Interviewer: The target is a response regulatory domain-containing protein from candidate division NC10, and the binder is an 82-residue minibinder.

Target sequence: MSRILVLVVSDSQTEVRVLSEIVREQSGGEAVVVGAAGRGEQALSRALALRPHVILVNVDPAKDGDLEIIPRLRGLFVDVGIIALSAQEDAGLGEDARIGGADRTVAQGRVSTALAAAIREAARLARTRQRMADQSTLEQTS

Starting binder: MSEEELREFIERAIELAERAAEELREEGDVSPYIWTVLPGEEPPAPEEFLPEGGDYVRVLAMLIVSREDGVRVYVYIIVRRR

This is the structural model for those sequences.
């Protein structure tokens, strides 16, 4: 059975542990957290090396640079789903994350009910983007 | 190691973790955690995966190593009392 491999970008080991439990339980084992990374260059290098299907990024509105990692990840990967986890249902924060390239935004208060569905959808969208990118390459070379 | 080979390696490690977890389910509520470690990195200690105030009866650690490129998968299985 093929799994959705998930990387968590967070500076909090407690959050990584809690998210690992939620992802496994809510998805019935279909999705598994297989590692974590802090923000910044480690997140980029870890994602390049591990090639997860989906990346969960914790964003903190109190930090200016939290959303910055999302467009960097999007620019490196067409075939990876990106989910922003926000401290609250803040329409501005969620919209900024989507503009930066996140496939979905999930408020922390809804993680226990909505995260598995978001992961499946982000993985699906990543596969769709990969197919469209491959199709465009073929059209350019024909 | 190719991207496909790495994913297959990690998936096999997940399968081993699930089998080990299934064998322990008679002892309590079982939570497997999986951590892939790149060459030159340190794994987290199993204590970092313990819930605060958690009541647990066993912690099992497994290490799965790729022979060719040094990628390691640590599997920590936490068994909590029901």
């Amino acid at each position: 059975m093929s799994r959705i491999l998930v990387l968590v970008v967070s500076d909090s080991q407690t959050e990584v542990r809690v998210l690992s439990e939620i992802v496994r339980e809510q998805s019935g084992g279909e999705a598994v957290v297989v590692g974590a990374a802090g923000r910044g260059e480690q997140a980029l290098s870890r994602a390049l090396a591990l090639r997860p299907h989906v990346i969960l990024v914790n964003v903190d509105p109190a930090k200016d640079g939290d959303l910055e990692i999302i467009p960097r990840l999007r620019g490196l990967f067409v075939d990876v789903g990106i989910i922003a986890l926000s401290a609250q249902e803040d329409a501005g924060l969620g919209e900024d994350a989507r503009i930066g390239g996140a496939d979905r935004t999930v408020a922390q208060g809804r993680v226990s009910t909505a995260l598995a569905a978001a992961i499946r959808e982000a993985a699906r969208l990543a596969r769709t983007r990969q197919r469209m990118a491959d199709q465009s390459t073929l059209e350019q070379t024909s | 190691m190719s991207e496909e080979e790495l994913r297959e390696f990690i998936e096999r490690a997940i399968e081993l973790a699930e089998r080990a977890a299934e064998e322990l389910r008679e002892e309590g509520d079982v939570s497997p955690y999986i951590w892939t470690v790149l060459p030159g990195e340190e794994p987290p200690a199993p204590e970092e995966f313990l819930p605060e105030g958690g009541d647990y009866v066993r912690v099992l650690a497994m290490l799965i190593v790729s022979r060719e490129d040094g990628v390691r998968v640590y599997v920590y299985i936490i068994v909590r009392r029901r």

How does it sit?

Designer: The binder's first strand pairs with the target's backbone at Val34, placing binder Tyr33 against a target helix and Trp35 against target Val16, Gly35 and Ala36. Its first helix covers target Leu5, Val32 and Leu50, with salt bridges to Arg3 and Arg51. All structures and binding effects here are computed, not measured. Each variant is compared with the reference, the best design so far, and its substitutions carry forward only if it does better.

Interviewer: What happens with asparagine in place of the binder's Trp35?

Designer: The modelled interaction gets much weaker, and no reliable pose emerges. A small polar amide probably cannot replace the broad ring covering target Val16, Gly35 and Ala36.

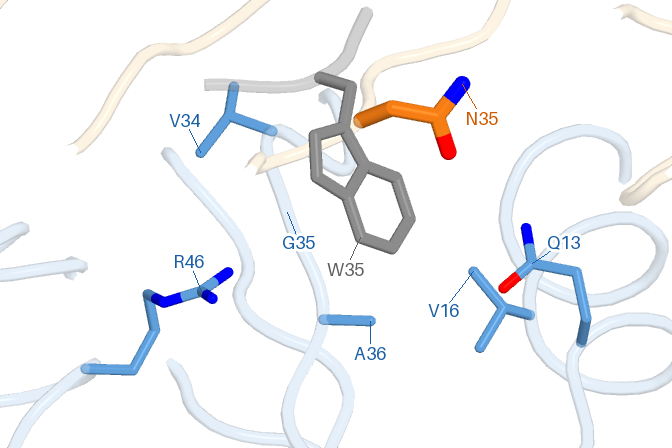
Asparagine in place of Trp35, overlaid on the earlier pose near target Val16, Gly35 and Ala36, with the old side chain gray, the new orange and target residues blue. Only one of the repeated predictions is pictured each time, with dashes for its possible hydrogen bonds; only those that persist from model to model count as bonds in the text.

Interviewer: And glutamine in place of Pro32, phenylalanine in place of Tyr33 and leucine in place of Ile34?

Designer: The modelled interaction gets stronger, making this the reference. Gln32 rests on target Arg24, as proline did. Phe33 keeps the helix packing but loses the hydrogen bond to target Glu21, and Leu34 only grazes the target strand that isoleucine pressed against. Removing proline may suit the binder's strand, but the contacts don't explain the gain.

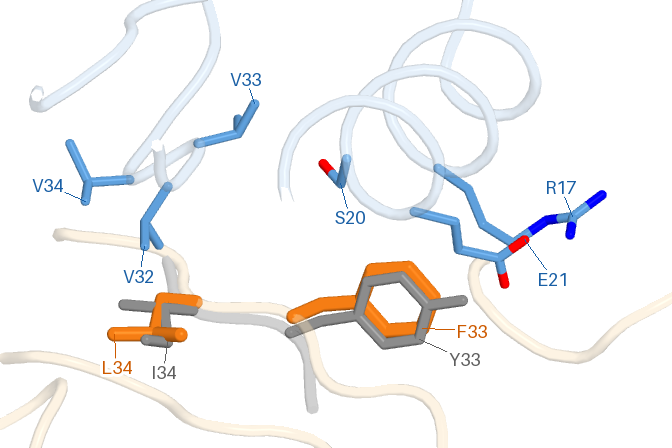
Phenylalanine in place of Tyr33 and leucine in place of Ile34, near target Arg17, Glu21 and Val34.

Interviewer: What about arginine in place of Leu6, valine in place of Ile14 and tyrosine in place of Leu38?

Designer: The modelled interaction becomes far weaker, with no dependable pose. The original residues touched target Leu50, Arg3 and Val32, and Ala49, respectively. Adding charge, shortening a side chain or adding bulk could each spoil that packing.

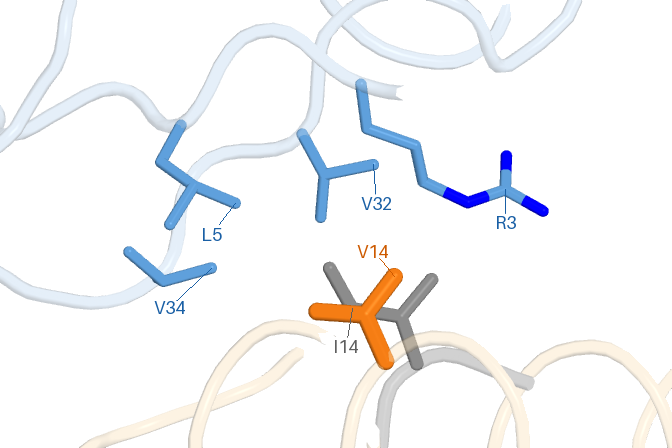
Valine in place of Ile14, beside target Arg3, Leu5, Val32 and Val34.

Interviewer: Suppose we put valine in place of Gln32.

Designer: That makes the modelled interaction much weaker. Glutamine lies against target Arg24, which the shorter valine hardly reaches. A binder loop also shifts its contacts, with Phe49 and Pro51 meeting target Arg17 while Glu48 leaves target Gln13.

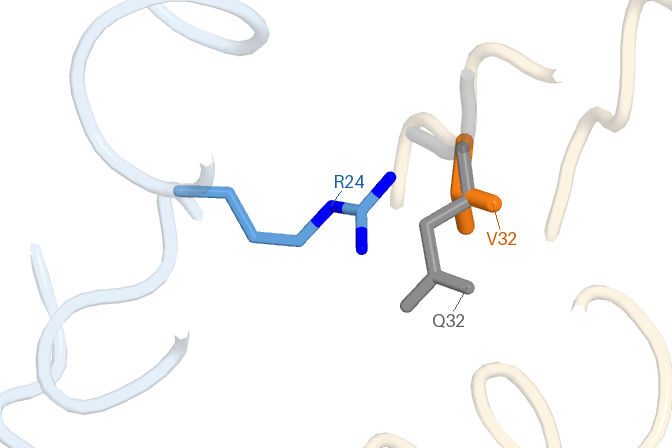
Valine in place of Gln32, beside target Arg24.

Interviewer: How about histidine in place of Glu11, isoleucine in place of Gln32 and leucine in place of Glu41?

Designer: The modelled interaction gets far weaker, and the placement is uncertain. Glu11 hydrogen-bonded to target Ser2 and the Arg3 backbone, Gln32 contacted Arg24, and Glu41 paired with Arg46. Losing two acids may hurt on this arginine-rich surface, though no single substitution can be blamed.

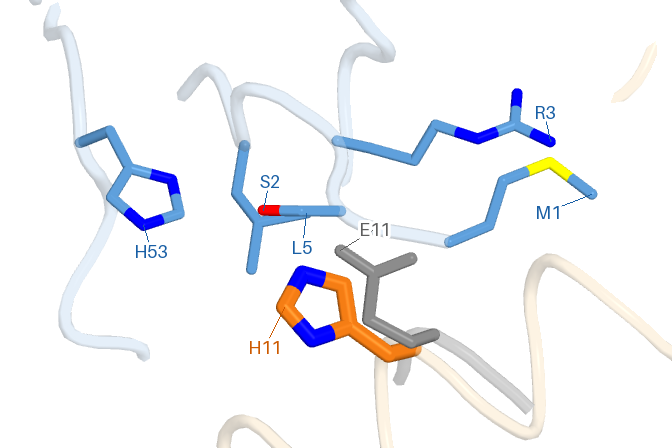
Histidine in place of Glu11, near target Ser2 and Arg3.

Interviewer: Take asparagine in place of Arg7, phenylalanine in place of Trp35 and histidine in place of Leu38.

Designer: A much weaker modelled interaction results, without a credible pose. Arg7 reached target Leu5, His53 and the Arg51 backbone, while Trp35 and Leu38 touched target Ala36 and Ala49. Shorter reach, a smaller ring and added polarity are all possible causes.

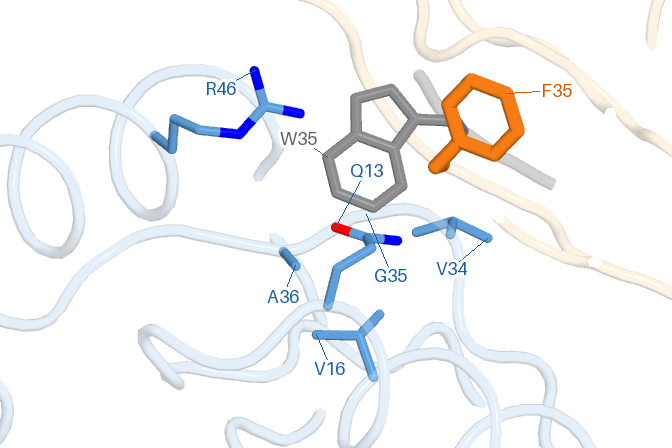
Phenylalanine in place of Trp35, overlaid on the earlier pose near target Val16, Gly35 and Ala36.

Interviewer: What does tryptophan in place of Glu11 do?

Designer: The modelled interaction gets considerably weaker. The ring lies against target Ser2, Arg3 and Leu5, but both of glutamate's hydrogen bonds disappear, and binder Phe33 loses touch with target Glu21. Extra packing, including binder Leu34 on target Val34, apparently cannot make up for those polar links.

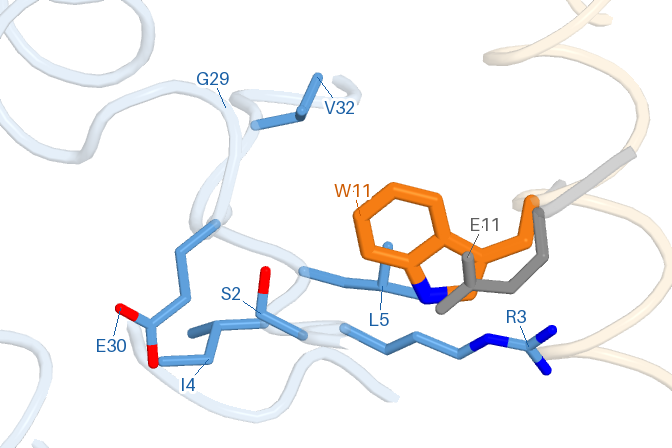
Tryptophan in place of Glu11, against target Ser2, Arg3 and Leu5.

Interviewer: And aspartate in place of Glu18, tyrosine in place of Phe33 and valine in place of Thr36?

Designer: Here the modelled interaction strengthens, and all three enter the reference. Asp18 forms salt bridges with target Arg3 and Arg24, where glutamate reached only Arg3. Tyr33 restores the hydrogen bond to target Glu21. Val36 gives up one hydrogen bond to target Val34 but keeps the backbone pairing, and its nonpolar side chain plausibly suits target Leu50. Their separate contributions are unknown.

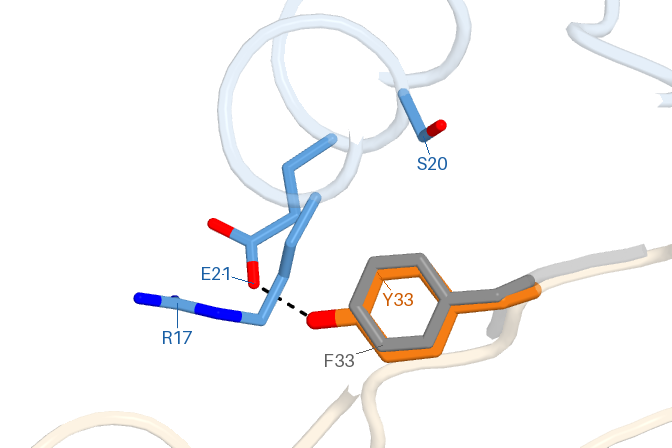
Tyrosine in place of Phe33, beside target Arg17, Ser20 and Glu21.

Interviewer: On this reference, what about valine in place of Gln32?

Designer: Again the modelled interaction is much weaker. Contact with target Arg24 fades, despite a new hydrogen bond from binder Ser31 to target Glu21. Valine alone is thus unfavorable in two backgrounds.

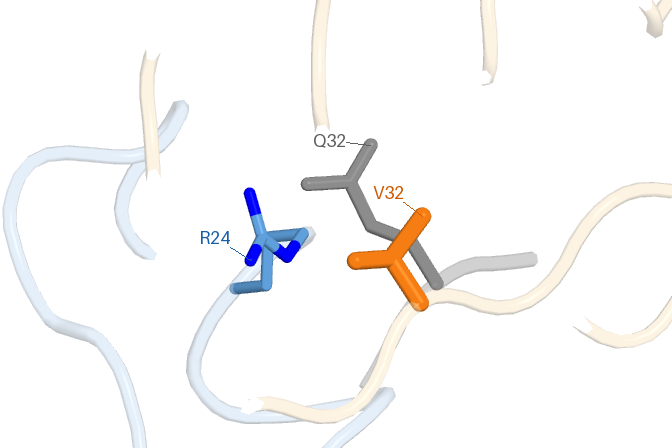
Valine in place of Gln32, next to target Arg24.

Interviewer: What about leucine in place of Val36?

Designer: The modelled interaction gets far weaker. Yet the backbone hydrogen bonds to target Val34 and Arg46 remain, as does packing against Leu50, so the contacts offer no explanation. Threonine and valine are both small and branch near the backbone, which may fit this strand better.

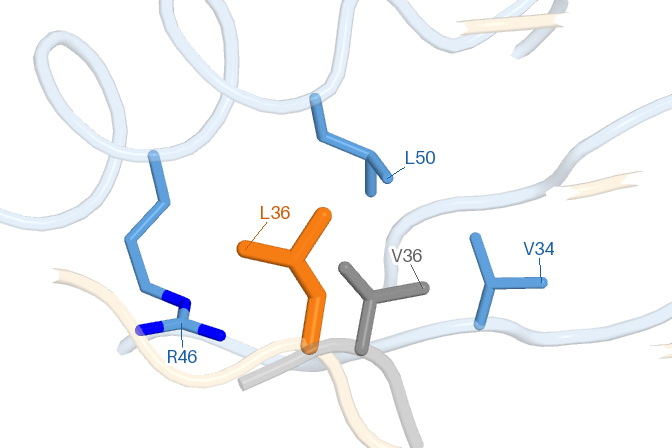
Leucine in place of Val36, among target Val34, Arg46 and Leu50.

Interviewer: Consider valine in place of Gln32, histidine in place of Tyr33 and isoleucine in place of Leu34.

Designer: Together they leave the modelled interaction much weaker. His33 hydrogen-bonds to target Ser20 instead of Glu21 and loses Arg17. Ile34 meets target Val32 instead of Val34, and binder Val36 loses its bond to target Arg46. The valine at 32 does touch target Arg24 here, so that contact alone isn't enough.

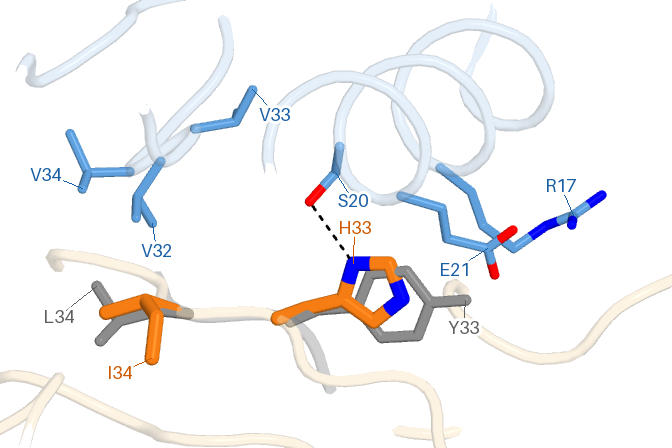
Histidine in place of Tyr33 and isoleucine in place of Leu34, near target Ser20, Glu21 and Val32.

Interviewer: And phenylalanine in place of Leu6, glutamate in place of Gln32 and aspartate in place of Glu41?

Designer: The modelled interaction becomes far weaker, with no trustworthy pose. The old residues met target Leu50, Arg24 and Arg46, respectively. Glutamate might seem suited to arginine, but any benefit could be masked by a bulkier ring at 6 or a shorter acid at 41.

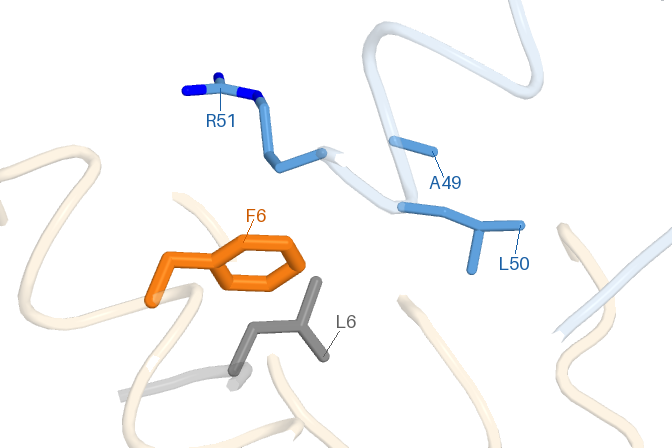
Phenylalanine in place of Leu6, near target Ala49, Leu50 and Arg51.

Interviewer: How do aspartate in place of Glu11, phenylalanine in place of Trp35 and methionine in place of Glu41 fare?

Designer: They give a much weaker modelled interaction and no settled placement. Aspartate may fall short of the target's Arg3 backbone, phenylalanine offers less surface to Gly35 and Ala36, and methionine cannot form the salt bridge with Arg46. Any of these could matter.

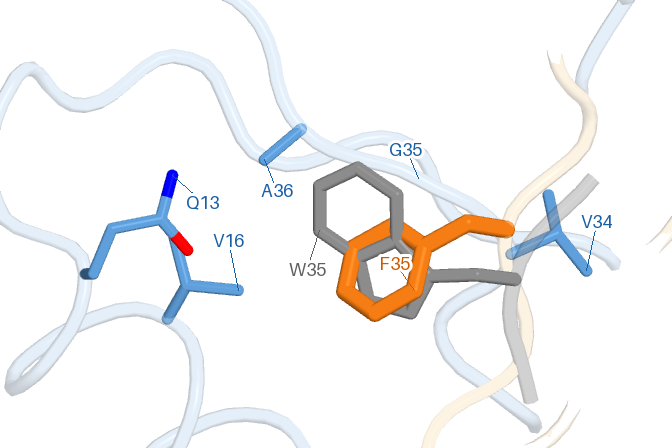
Phenylalanine in place of Trp35, near target Val16, Gly35 and Ala36.

Interviewer: What about asparagine in place of Glu48?

Designer: The modelled interaction gets stronger, and Asn48 joins the reference. Both side chains rest against target Gln13, so no new contact accounts for it. A shorter, neutral amide may simply sit more comfortably in this binder loop.

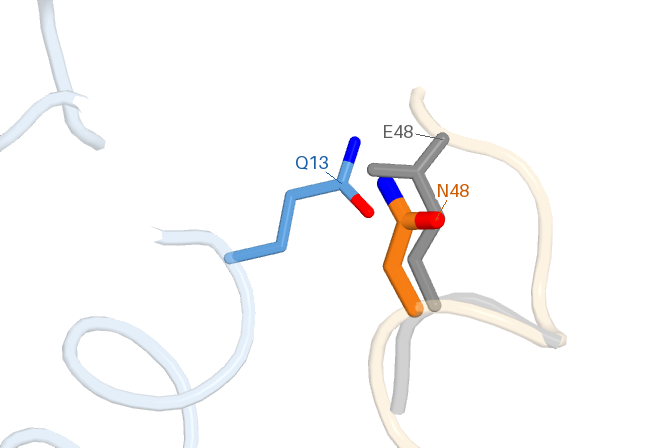
Asparagine in place of Glu48, beside target Gln13.

Interviewer: And isoleucine in place of Leu34?

Designer: The modelled interaction weakens. Isoleucine keeps the contact with target Val34 and adds Val32, so touching more residues is no guarantee. Leucine's shape may fit better, though the contacts don't show why.

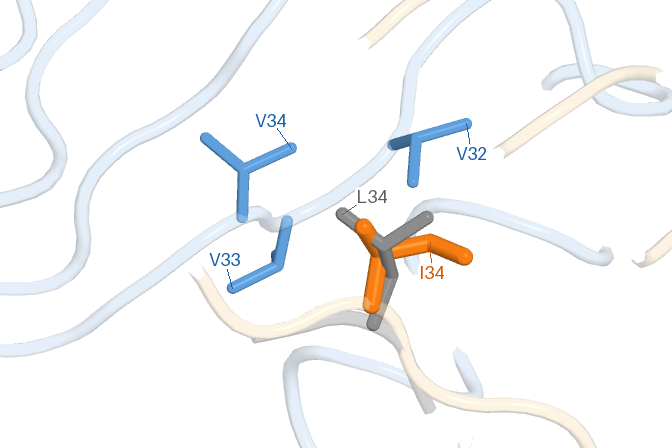
Isoleucine in place of Leu34, against target Val32 and Val34.

Interviewer: Suppose we combine valine in place of Ile10, aspartate in place of Glu15 and tyrosine in place of Phe49.

Designer: The modelled interaction gets weaker. Val10 still touches target Leu5, Asp15 gains a salt bridge to target Arg3 where glutamate had no lasting contact, and Tyr49 leans on target Arg17, which phenylalanine only brushed. The smaller valine may pack less well, but the cause is unresolved.

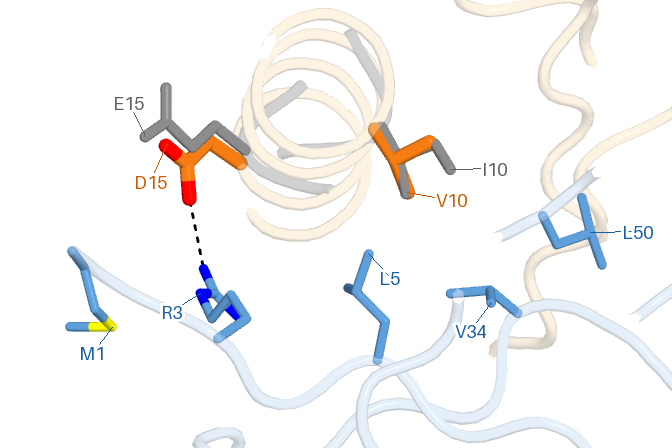
Valine in place of Ile10 and aspartate in place of Glu15, near target Arg3 and Leu5.

Interviewer: What about tyrosine in place of Leu6, isoleucine in place of Leu34 and tyrosine in place of Phe49?

Designer: The modelled interaction turns much weaker. Tyr6 keeps the packing against target Leu50, adding Arg51 and a hydrogen bond to the Leu50 backbone. Ile34 trades target Val34 for Val32, and Tyr49 engages target Arg17. Isoleucine is unfavorable alone and probably contributes, but the added contacts don't explain the larger loss.

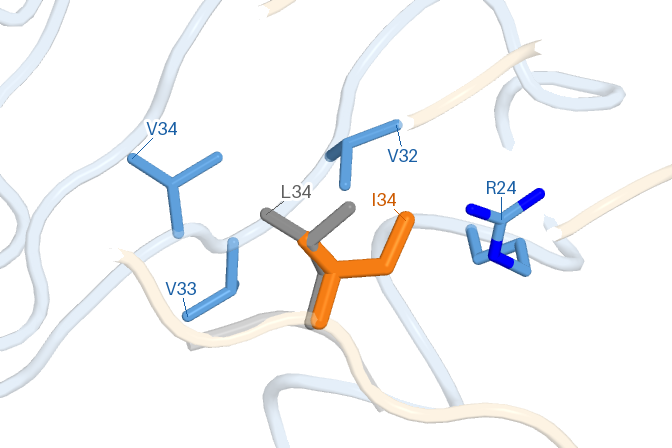
Isoleucine in place of Leu34, near target Val32, Val33 and Val34.

Interviewer: And histidine in place of Arg7, glutamine in place of Leu38 and glutamate in place of Phe49?

Designer: The modelled interaction gets weaker. His7 loses target His53 but touches Leu5 and hydrogen-bonds to the backbone at both Leu50 and Arg51. Gln38 gains a hydrogen bond to target Ala49 while losing Arg46, and Glu49 merely skims target Gln13 and Arg17. The new bonds may not repay the lost packing.

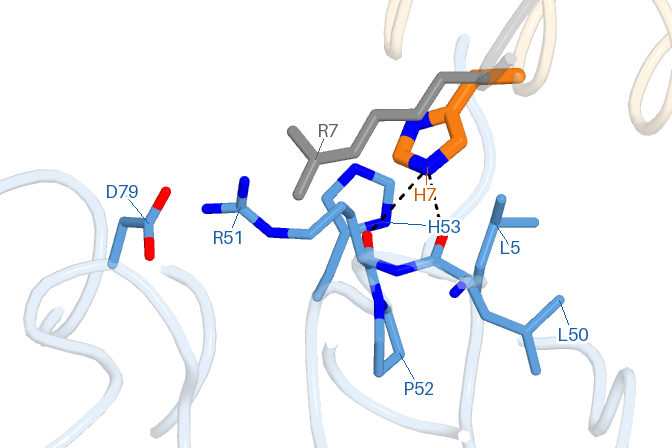
Histidine in place of Arg7, near target Leu5, Leu50, Arg51 and His53.

Interviewer: Which design comes out best?

Designer: The one carrying Asp18, Gln32, Leu34, Val36 and Asn48, with Tyr33 restored. Its modelled interaction is far stronger than the starting design's, and its interface is predicted with confidence.

Final binder: MSEEELREFIERAIELADRAAEELREEGDVSQYLWVVLPGEEPPAPENFLPEGGDYVRVLAMLIVSREDGVRVYVYIIVRRR

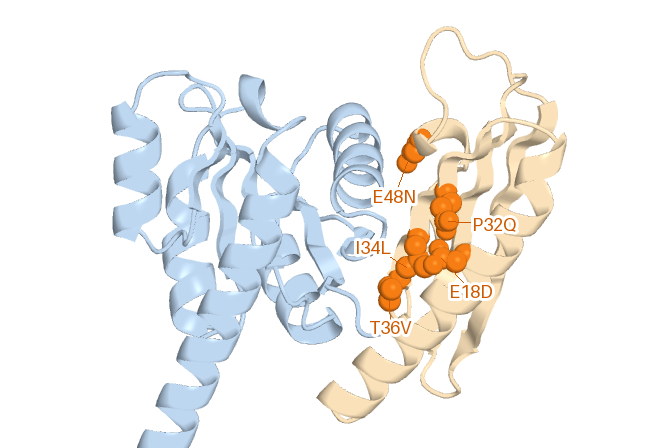
The final complex, with the target pale blue, the binder pale orange and side chains that differ from the start as orange spheres.

Interviewer: So what does this target want from a binder?

Designer: The predictions favor a strand paired with the target's Val34, carrying glutamine at 32 against target Arg24, leucine at 34, a broad tryptophan at 35 and a compact valine at 36. They also favor glutamate at 11 for the target's Ser2 and Arg3, and asparagine at 48 beside Gln13.

With support only from combined substitutions, they favor Tyr33 against the target helix, nonpolar Leu6, Ile10, Ile14 and Leu38, Arg7 reaching the target's Arg51 backbone, and acids at 18 and 41 facing target arginines.

They disfavor tryptophan at 11, valine at 32, isoleucine at 34, asparagine at 35 and leucine at 36. Extra contacts alone are a poor guide, since several variants gain them while their modelled interaction gets weaker.